# A minibinder on a DUF3617 family protein

The surface we are covering belongs to a DUF3617 family protein from Hyphomicrobiales. It is a stretch of strands bordered by loops rich in glycine, serine and acidic residues, and our 63-residue binder lays its first helix across it.

The target: MMRRPLALLVLMAAPTLAQAAGGPLDGNYGNKEGCIYARTGDSSGADDFFLLTKEALTTSVAACEIKKIGKTHGDTTDVTFSCQAEGEDSGGDIAGKVIRTGKDAVKVTMGDGSSYGPYKRCK

The starting binder: PPAGLTKREAIRYLLAQQLVKKLQREGKPVDREAAERFADRFGFSDEVRELFYRMVREALAAQ

Predicted complex (target, then binder):
Amino acid sequence: MMRRPLALLVLMAAPTLAQAAGGPLDGNYGNKEGCIYARTGDSSGADDFFLLTKEALTTSVAACEIKKIGKTHGDTTDVTFSCQAEGEDSGGDIAGKVIRTGKDAVKVTMGDGSSYGPYKRCK
Amino acid sequence: PPAGLTKREAIRYLLAQQLVKKLQREGKPVDREAAERFADRFGFSDEVRELFYRMVREALAAQ
Repeated sequence: MMRRPLALLVLMAAPTLAQAAGGPLDGNYGNKEGCIYARTGDSSGADDFFLLTKEALTTSVAACEIKKIGKTHGDTTDVTFSCQAEGEDSGGDIAGKVIRTGKDAVKVTMGDGSSYGPYKRCK
Repeated sequence: PPAGLTKREAIRYLLAQQLVKKLQREGKPVDREAAERFADRFGFSDEVRELFYRMVREALAAQ
């Protein structure tokens, strides 16, 4: 009367992997100066400024309001921007894409040929 | 930015702050006429324009 010892093989079947960082507009993305502004509300006035939020893409010389966040296809999210034009209230919508280029990084392209980035997620 | 600004106003306030601080850091004069053209170019509301002109006035007094 011998019970065979049952080797307990515990199948740990579902490692909880850290998900990739959320979509590109789940946080703020920028360079050093843009991210300092996002954290503090103050800008030094440095020429090398970039900040992307759910509300806008902002540089030292331009602001583009986000009018619509569209569909995400793989690493690319379609976004409609409205950039401020010179003194005439004639700002127009510009199609753009926010493209994940890494776990915590994005770049932006716009239909007018403009390109920004890559920039890392602000802490 | 100051409480009470709309999202559009807050974006323009950031542009205004950047310009004034850049000119101060570089030791350049803050020309009032150029400031008015800048405010017109970017379509500042009355509220943002008042805040911007205050920043300009304070920058001139520090020169």

Every structure and outcome here is computed, not measured. Each mutant changes the binder and faces the best design so far, the incumbent.

## The first helix and its neighbor

We begin with Q18R and F42R. Gln18 touches target Phe49 and hydrogen-bonds to the Thr59 backbone; Phe42 rests against target Gln84. Predicted binding is better than the starting design's, so both mutations stay. Arg18 keeps Phe49 and bonds to the target's Ala46 backbone, while Arg42 finds no steady partner. Added positive charge may suit this acidic surface.

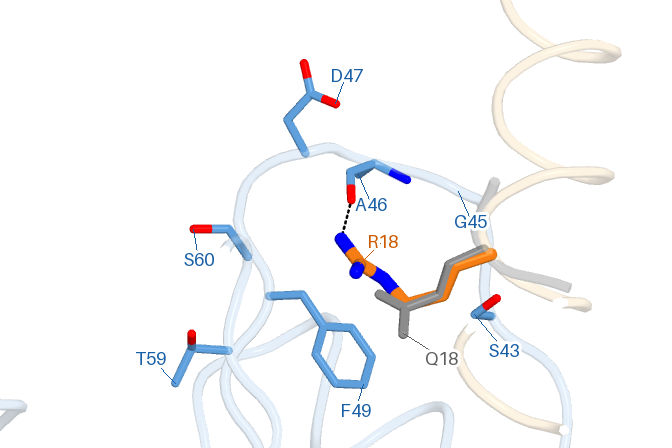
Q18R near target Ala46, Phe49 and Thr59, with the old side chain gray, the new one orange and the target blue. These views use one predicted model apiece and draw its polar contacts as dashes; the discussion ignores those that don't recur across predictions.

Next come L14M and R42L. Leu14 sits against target Tyr37, Phe49 and Thr58; Arg42 is free. We flag this mutant as probably looser than the incumbent. Met14 misses Phe49, Leu42 meets target Gln84, and binder Lys7 loses contacts with target Glu65 and Ile66. Either mutation could be responsible.

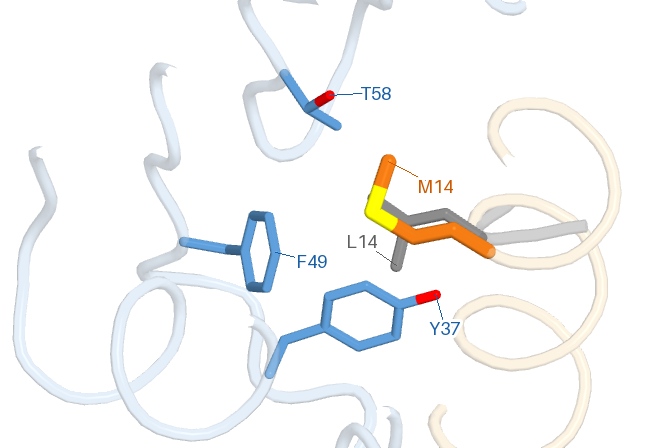
L14M with target Tyr37, Phe49 and Thr58.

Now pair L14M with A10R, where Ala10 has no steady contact. Swap these in and the binder is predicted to end up stronger; both carry forward. Met14 keeps leucine's partners, and Arg10 forms a salt bridge with target Glu55. That bridge plausibly helps, though neither mutation is tested alone.

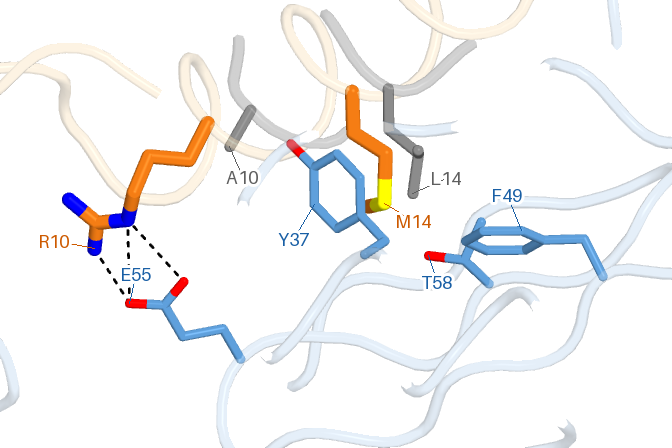
L14M and A10R with target Tyr37, Phe49, Glu55 and Thr58.

## Along the acidic rim

L15K and R41M replace a leucine lying against target Ala63 and an arginine paired with target Glu86. The computed verdict: greatly worsened. Lys15 still reaches Ala63, but Met41 only grazes target Gly87. Putting charge into a nonpolar contact may be costly, as may the lost bridge.

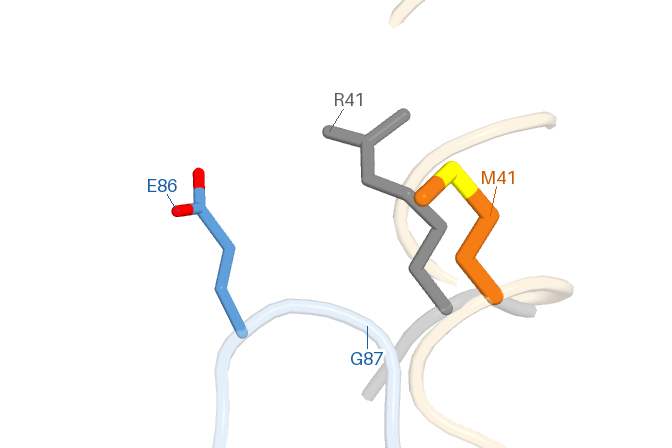
R41M with target Glu86 and Gly87.

Take R8E and R25K. Arg8 bridges to target Asp89, and Arg25 leans on target Ala46. Modelled binding falls far below the incumbent's. Glu8 has no steady partner, and Lys25 just brushes target Ser44. Reversing a charge beside an aspartate is a likely penalty.

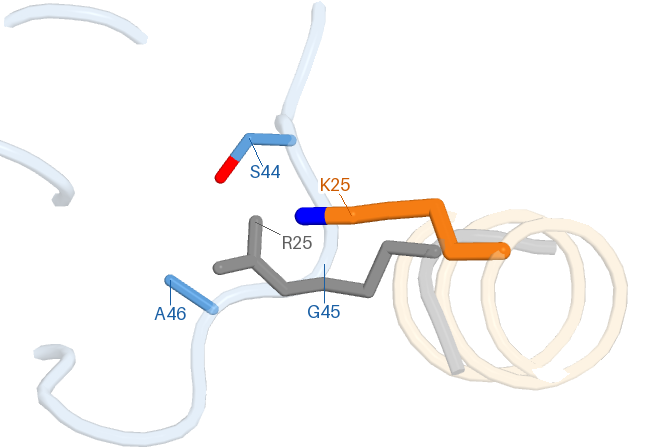
R25K with target Ser44, Gly45 and Ala46.

R8Y and R25H replace those same arginines with rings. We flag this one as probably much looser. The model cannot place the binder reliably, so we have no contacts to interpret.

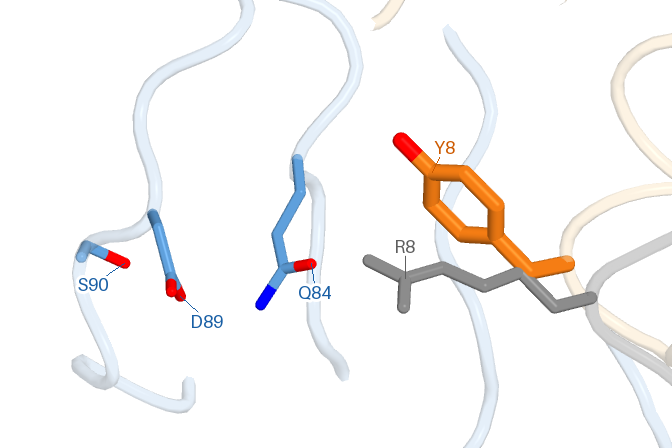
R8Y with target Gln84, Asp89 and Ser90.

Consider R41Q and R42Y. In the incumbent, Arg41 pairs with target Glu86, and Arg42 has a backbone hydrogen bond to target Gln84. Swap them in and expected binding is much like the incumbent's, which stays. Both new residues contact Gln84. The Glu86 bridge seems dispensable, which shifts our earlier suspicion toward L15K.

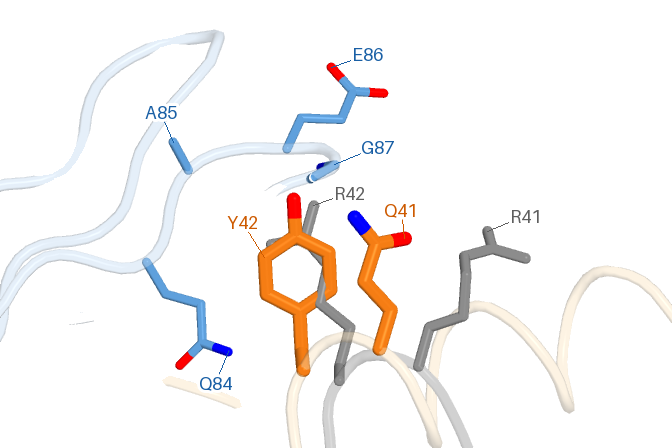
R41Q and R42Y with target Gln84, Ala85, Glu86 and Gly87.

## The strands and the serine loop

In P1W with R18S, the outgoing Pro1 skims target Tyr37, while Arg18 engages target Ser43, Ala46 and Phe49. The predicted verdict: much worse. Trp1 gains target Tyr37 and Gly41, but Ser18 holds only Ser43, and binder Lys7 lets go of target Glu65 and Ile66. Serine is probably too short to span this site.

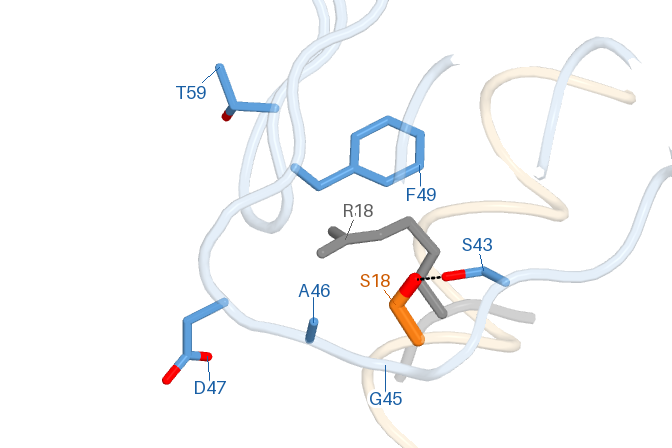
R18S with target Ser43, Ala46 and Phe49.

Then we have K7F and G43E. Lys7 touches target Glu55, bridges to Glu65 and bonds to the Ile66 backbone; binder Gly43 lies just within reach of target Asp89. Computed binding is far worse than the incumbent's, and no dependable arrangement emerges. Removing a positive charge and adding a negative one may both disagree with these acidic neighbors.

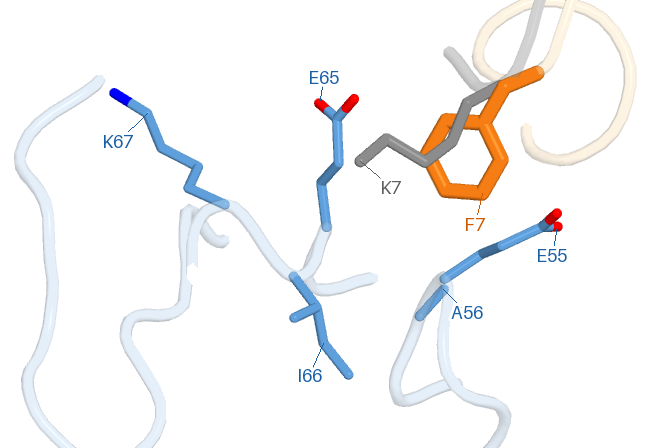
K7F with target Glu55, Glu65 and Ile66.

L15V and R25I alter the contacts with target Ala63 and Ala46, respectively. Our flag reads probably far looser. Val15 hardly reaches Ala63, Ile25 only skirts target Ser44 and Gly45, and binder Gln17 loses its hold on target Asp42. Both newcomers are shorter and beta-branched, which may suit this helix poorly.

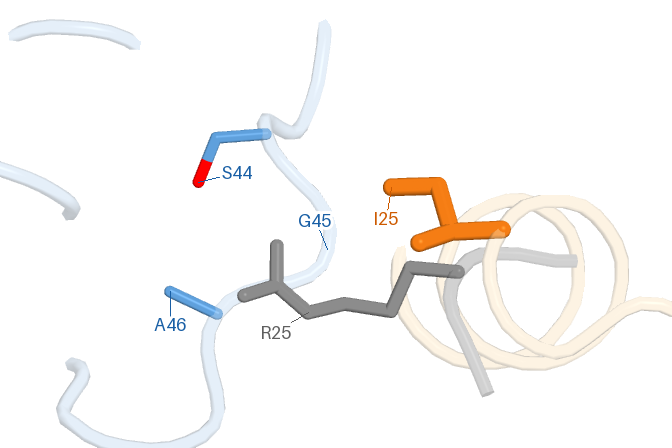
R25I with target Ser44, Gly45 and Ala46.

Now Q17H and R18M. Gln17 hydrogen-bonds to target Asp42 and the Gly41 and Ser43 backbones; Arg18 spans target Ser43, Ala46 and Phe49. With these, the binder is predicted to end up much weaker. His17 keeps the Asp42 and Ser43 bonds, while Met18 touches target Phe49 and Ser60. Losing the backbone bonds to Gly41 and Ala46, along with arginine's charge, may explain it.

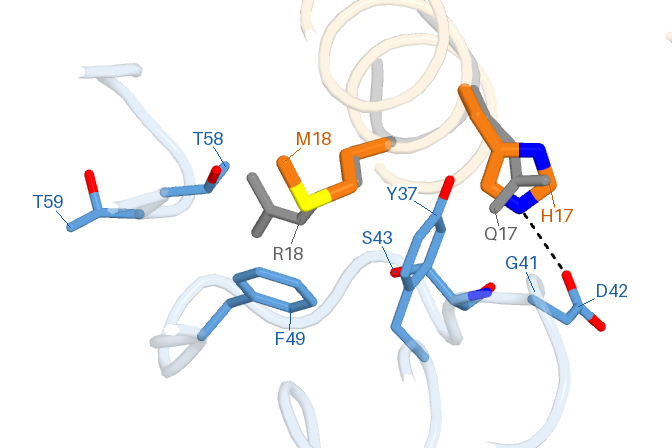
R18M and Q17H with target Tyr37, Asp42, Ser43 and Phe49.

For Y13L and L15I, the outgoing Tyr13 brushes target Tyr37, and Leu15 meets target Ala63. The modelled verdict: sharply worsened. Leu13 has no steady contact, Ile15 retains Ala63, and binder Gln17 again loses target Asp42. A subtle helix shift is possible, but the contacts hardly explain so large a drop.

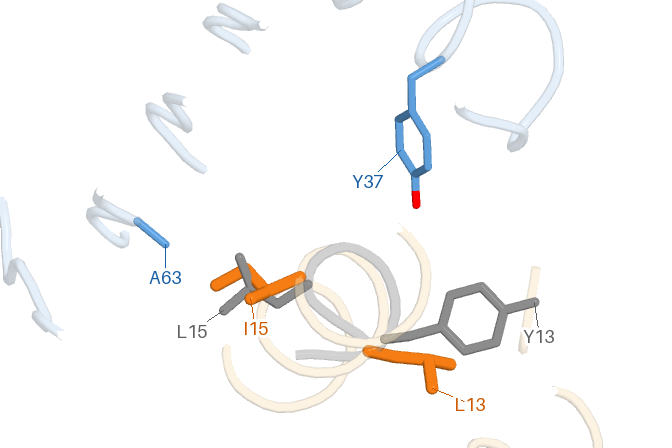
L15I and Y13L with target Tyr37 and Ala63.

Turn to I11R and R25Q. Ile11 nestles against target Ala56 and Glu65, and Arg25 against target Ala46. Predicted binding is far poorer than the incumbent's, with no trustworthy placement. Arginine may be too large for isoleucine's niche, though losing Arg25 could also matter.

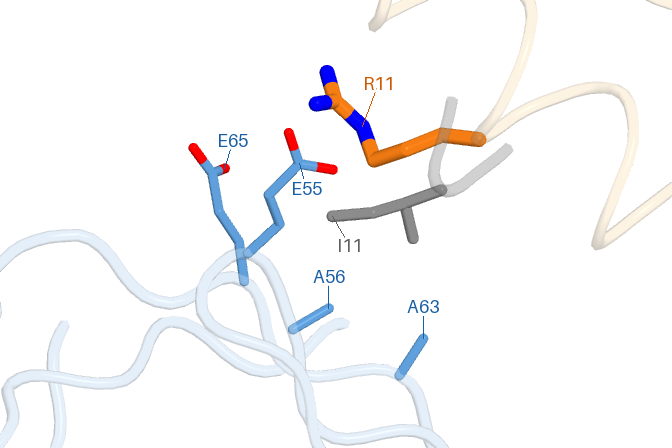
I11R, laid onto the earlier design's pose, with target Glu55, Ala56, Ala63 and Glu65.

## Around target Asp42 and Gln84

Here are K21R and V48E. Lys21 lightly touches target Ser43, Ser44 and Gly45; Val48, on the binder's third helix, has no steady partner. We flag this mutant as probably tighter, and it becomes the incumbent. Arg21 bridges to target Asp42 and bonds to the Ser43 backbone, while Glu48 meets target Gln84. Arginine's broad charged tip may grip this loop better, though the credit cannot be divided.

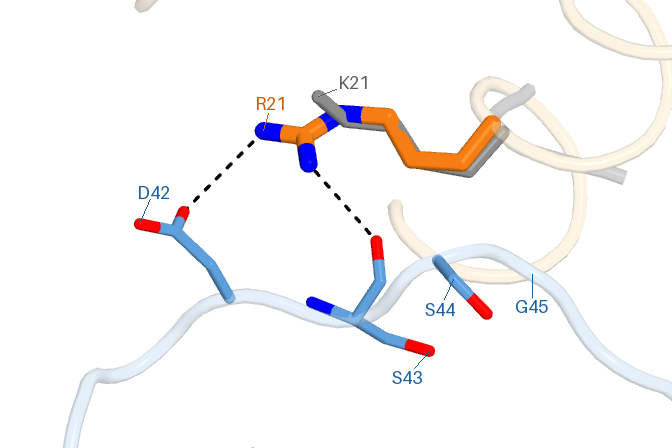
K21R with target Asp42, Ser43, Ser44 and Gly45.

R18H and R42I follow. Arg18 now contacts target Phe49 and the Thr59 backbone; Arg42 contacts target Val61 and the Ser60 backbone. Swap these in and we expect a far weaker binder. His18 touches Phe49 and much of the neighboring loop, and Ile42 keeps Val61, but the Thr59 and Ser60 hydrogen bonds vanish. Extra touching apparently cannot replace those bonds and charges.

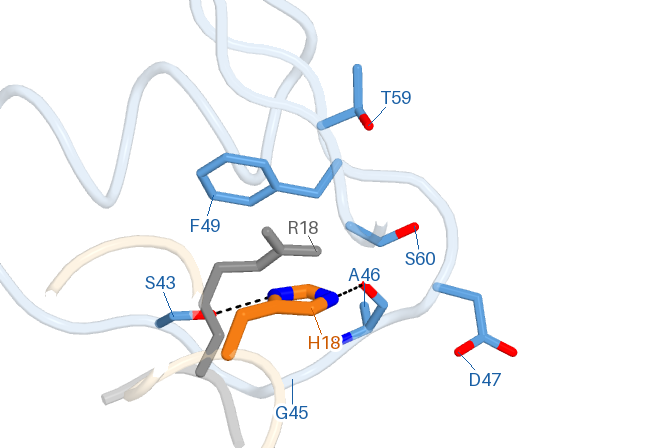
R18H with target Ser43, Ala46, Phe49, Thr59 and Ser60.

R21S and E48N replace the residues holding target Asp42 and Ser43, and target Gln84, respectively. The computed verdict: worsened. Ser21 keeps the Ser43 backbone bond without the salt bridge, and Asn48 scarcely reaches Gln84. Both are probably too short for their predecessors' jobs.

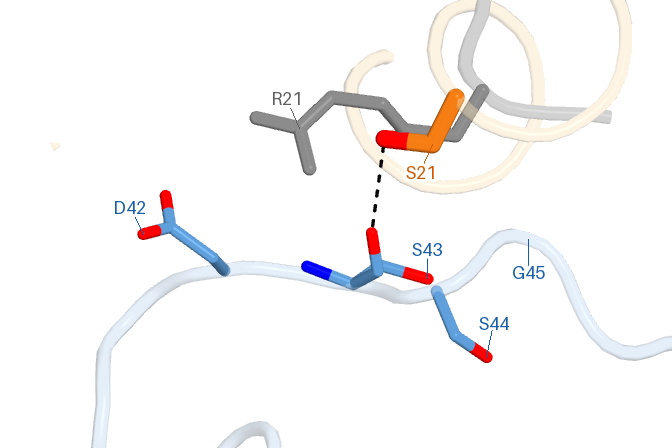
R21S with target Asp42, Ser43, Ser44 and Gly45.

## The whole interface

The best design carries A10R, L14M, Q18R, K21R, F42R and V48E. It is predicted to bind far better than the start, with a confidently modelled interface.

Its sequence: PPAGLTKRERIRYMLAQRLVRKLQREGKPVDREAAERFADRRGFSDEERELFYRMVREALAAQ

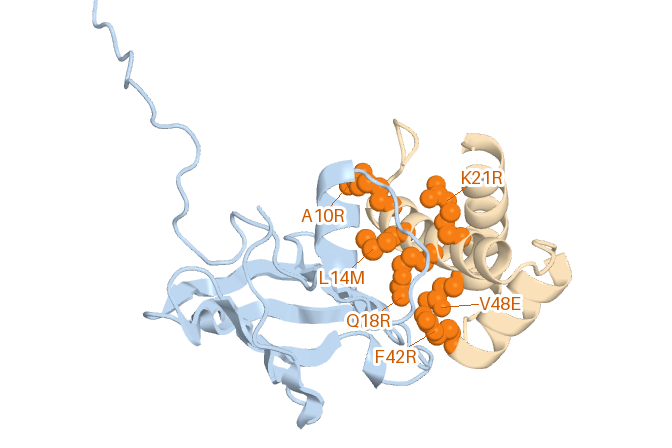
The final complex, with the target pale blue, the binder pale orange and side chains that differ from the start as orange spheres.

So what does this target want? The predictions favor a nonpolar center: binder Ile11 against target Ala56, Met14 against target Tyr37, Phe49, Leu51 and Thr58, and Leu15 against target Ala63. Around it they favor long, positive side chains, with binder Lys7, Arg10, Arg21 and Lys22 pairing with target Glu65, Glu55, Asp42 and Asp47, respectively. Exposed target backbone takes hydrogen bonds from binder Gln17, Arg18, Arg21, Arg25 and Arg42, while binder Glu48 reaches target Gln84. Binder positions 41 and 42 tolerate some change.

The predictions discourage charged residues in the center, beta-branching at binder position 15, and replacing binder Lys7, Arg8, Arg18 or Arg25. Since the mutations all come in pairs, these preferences remain inferences about each position.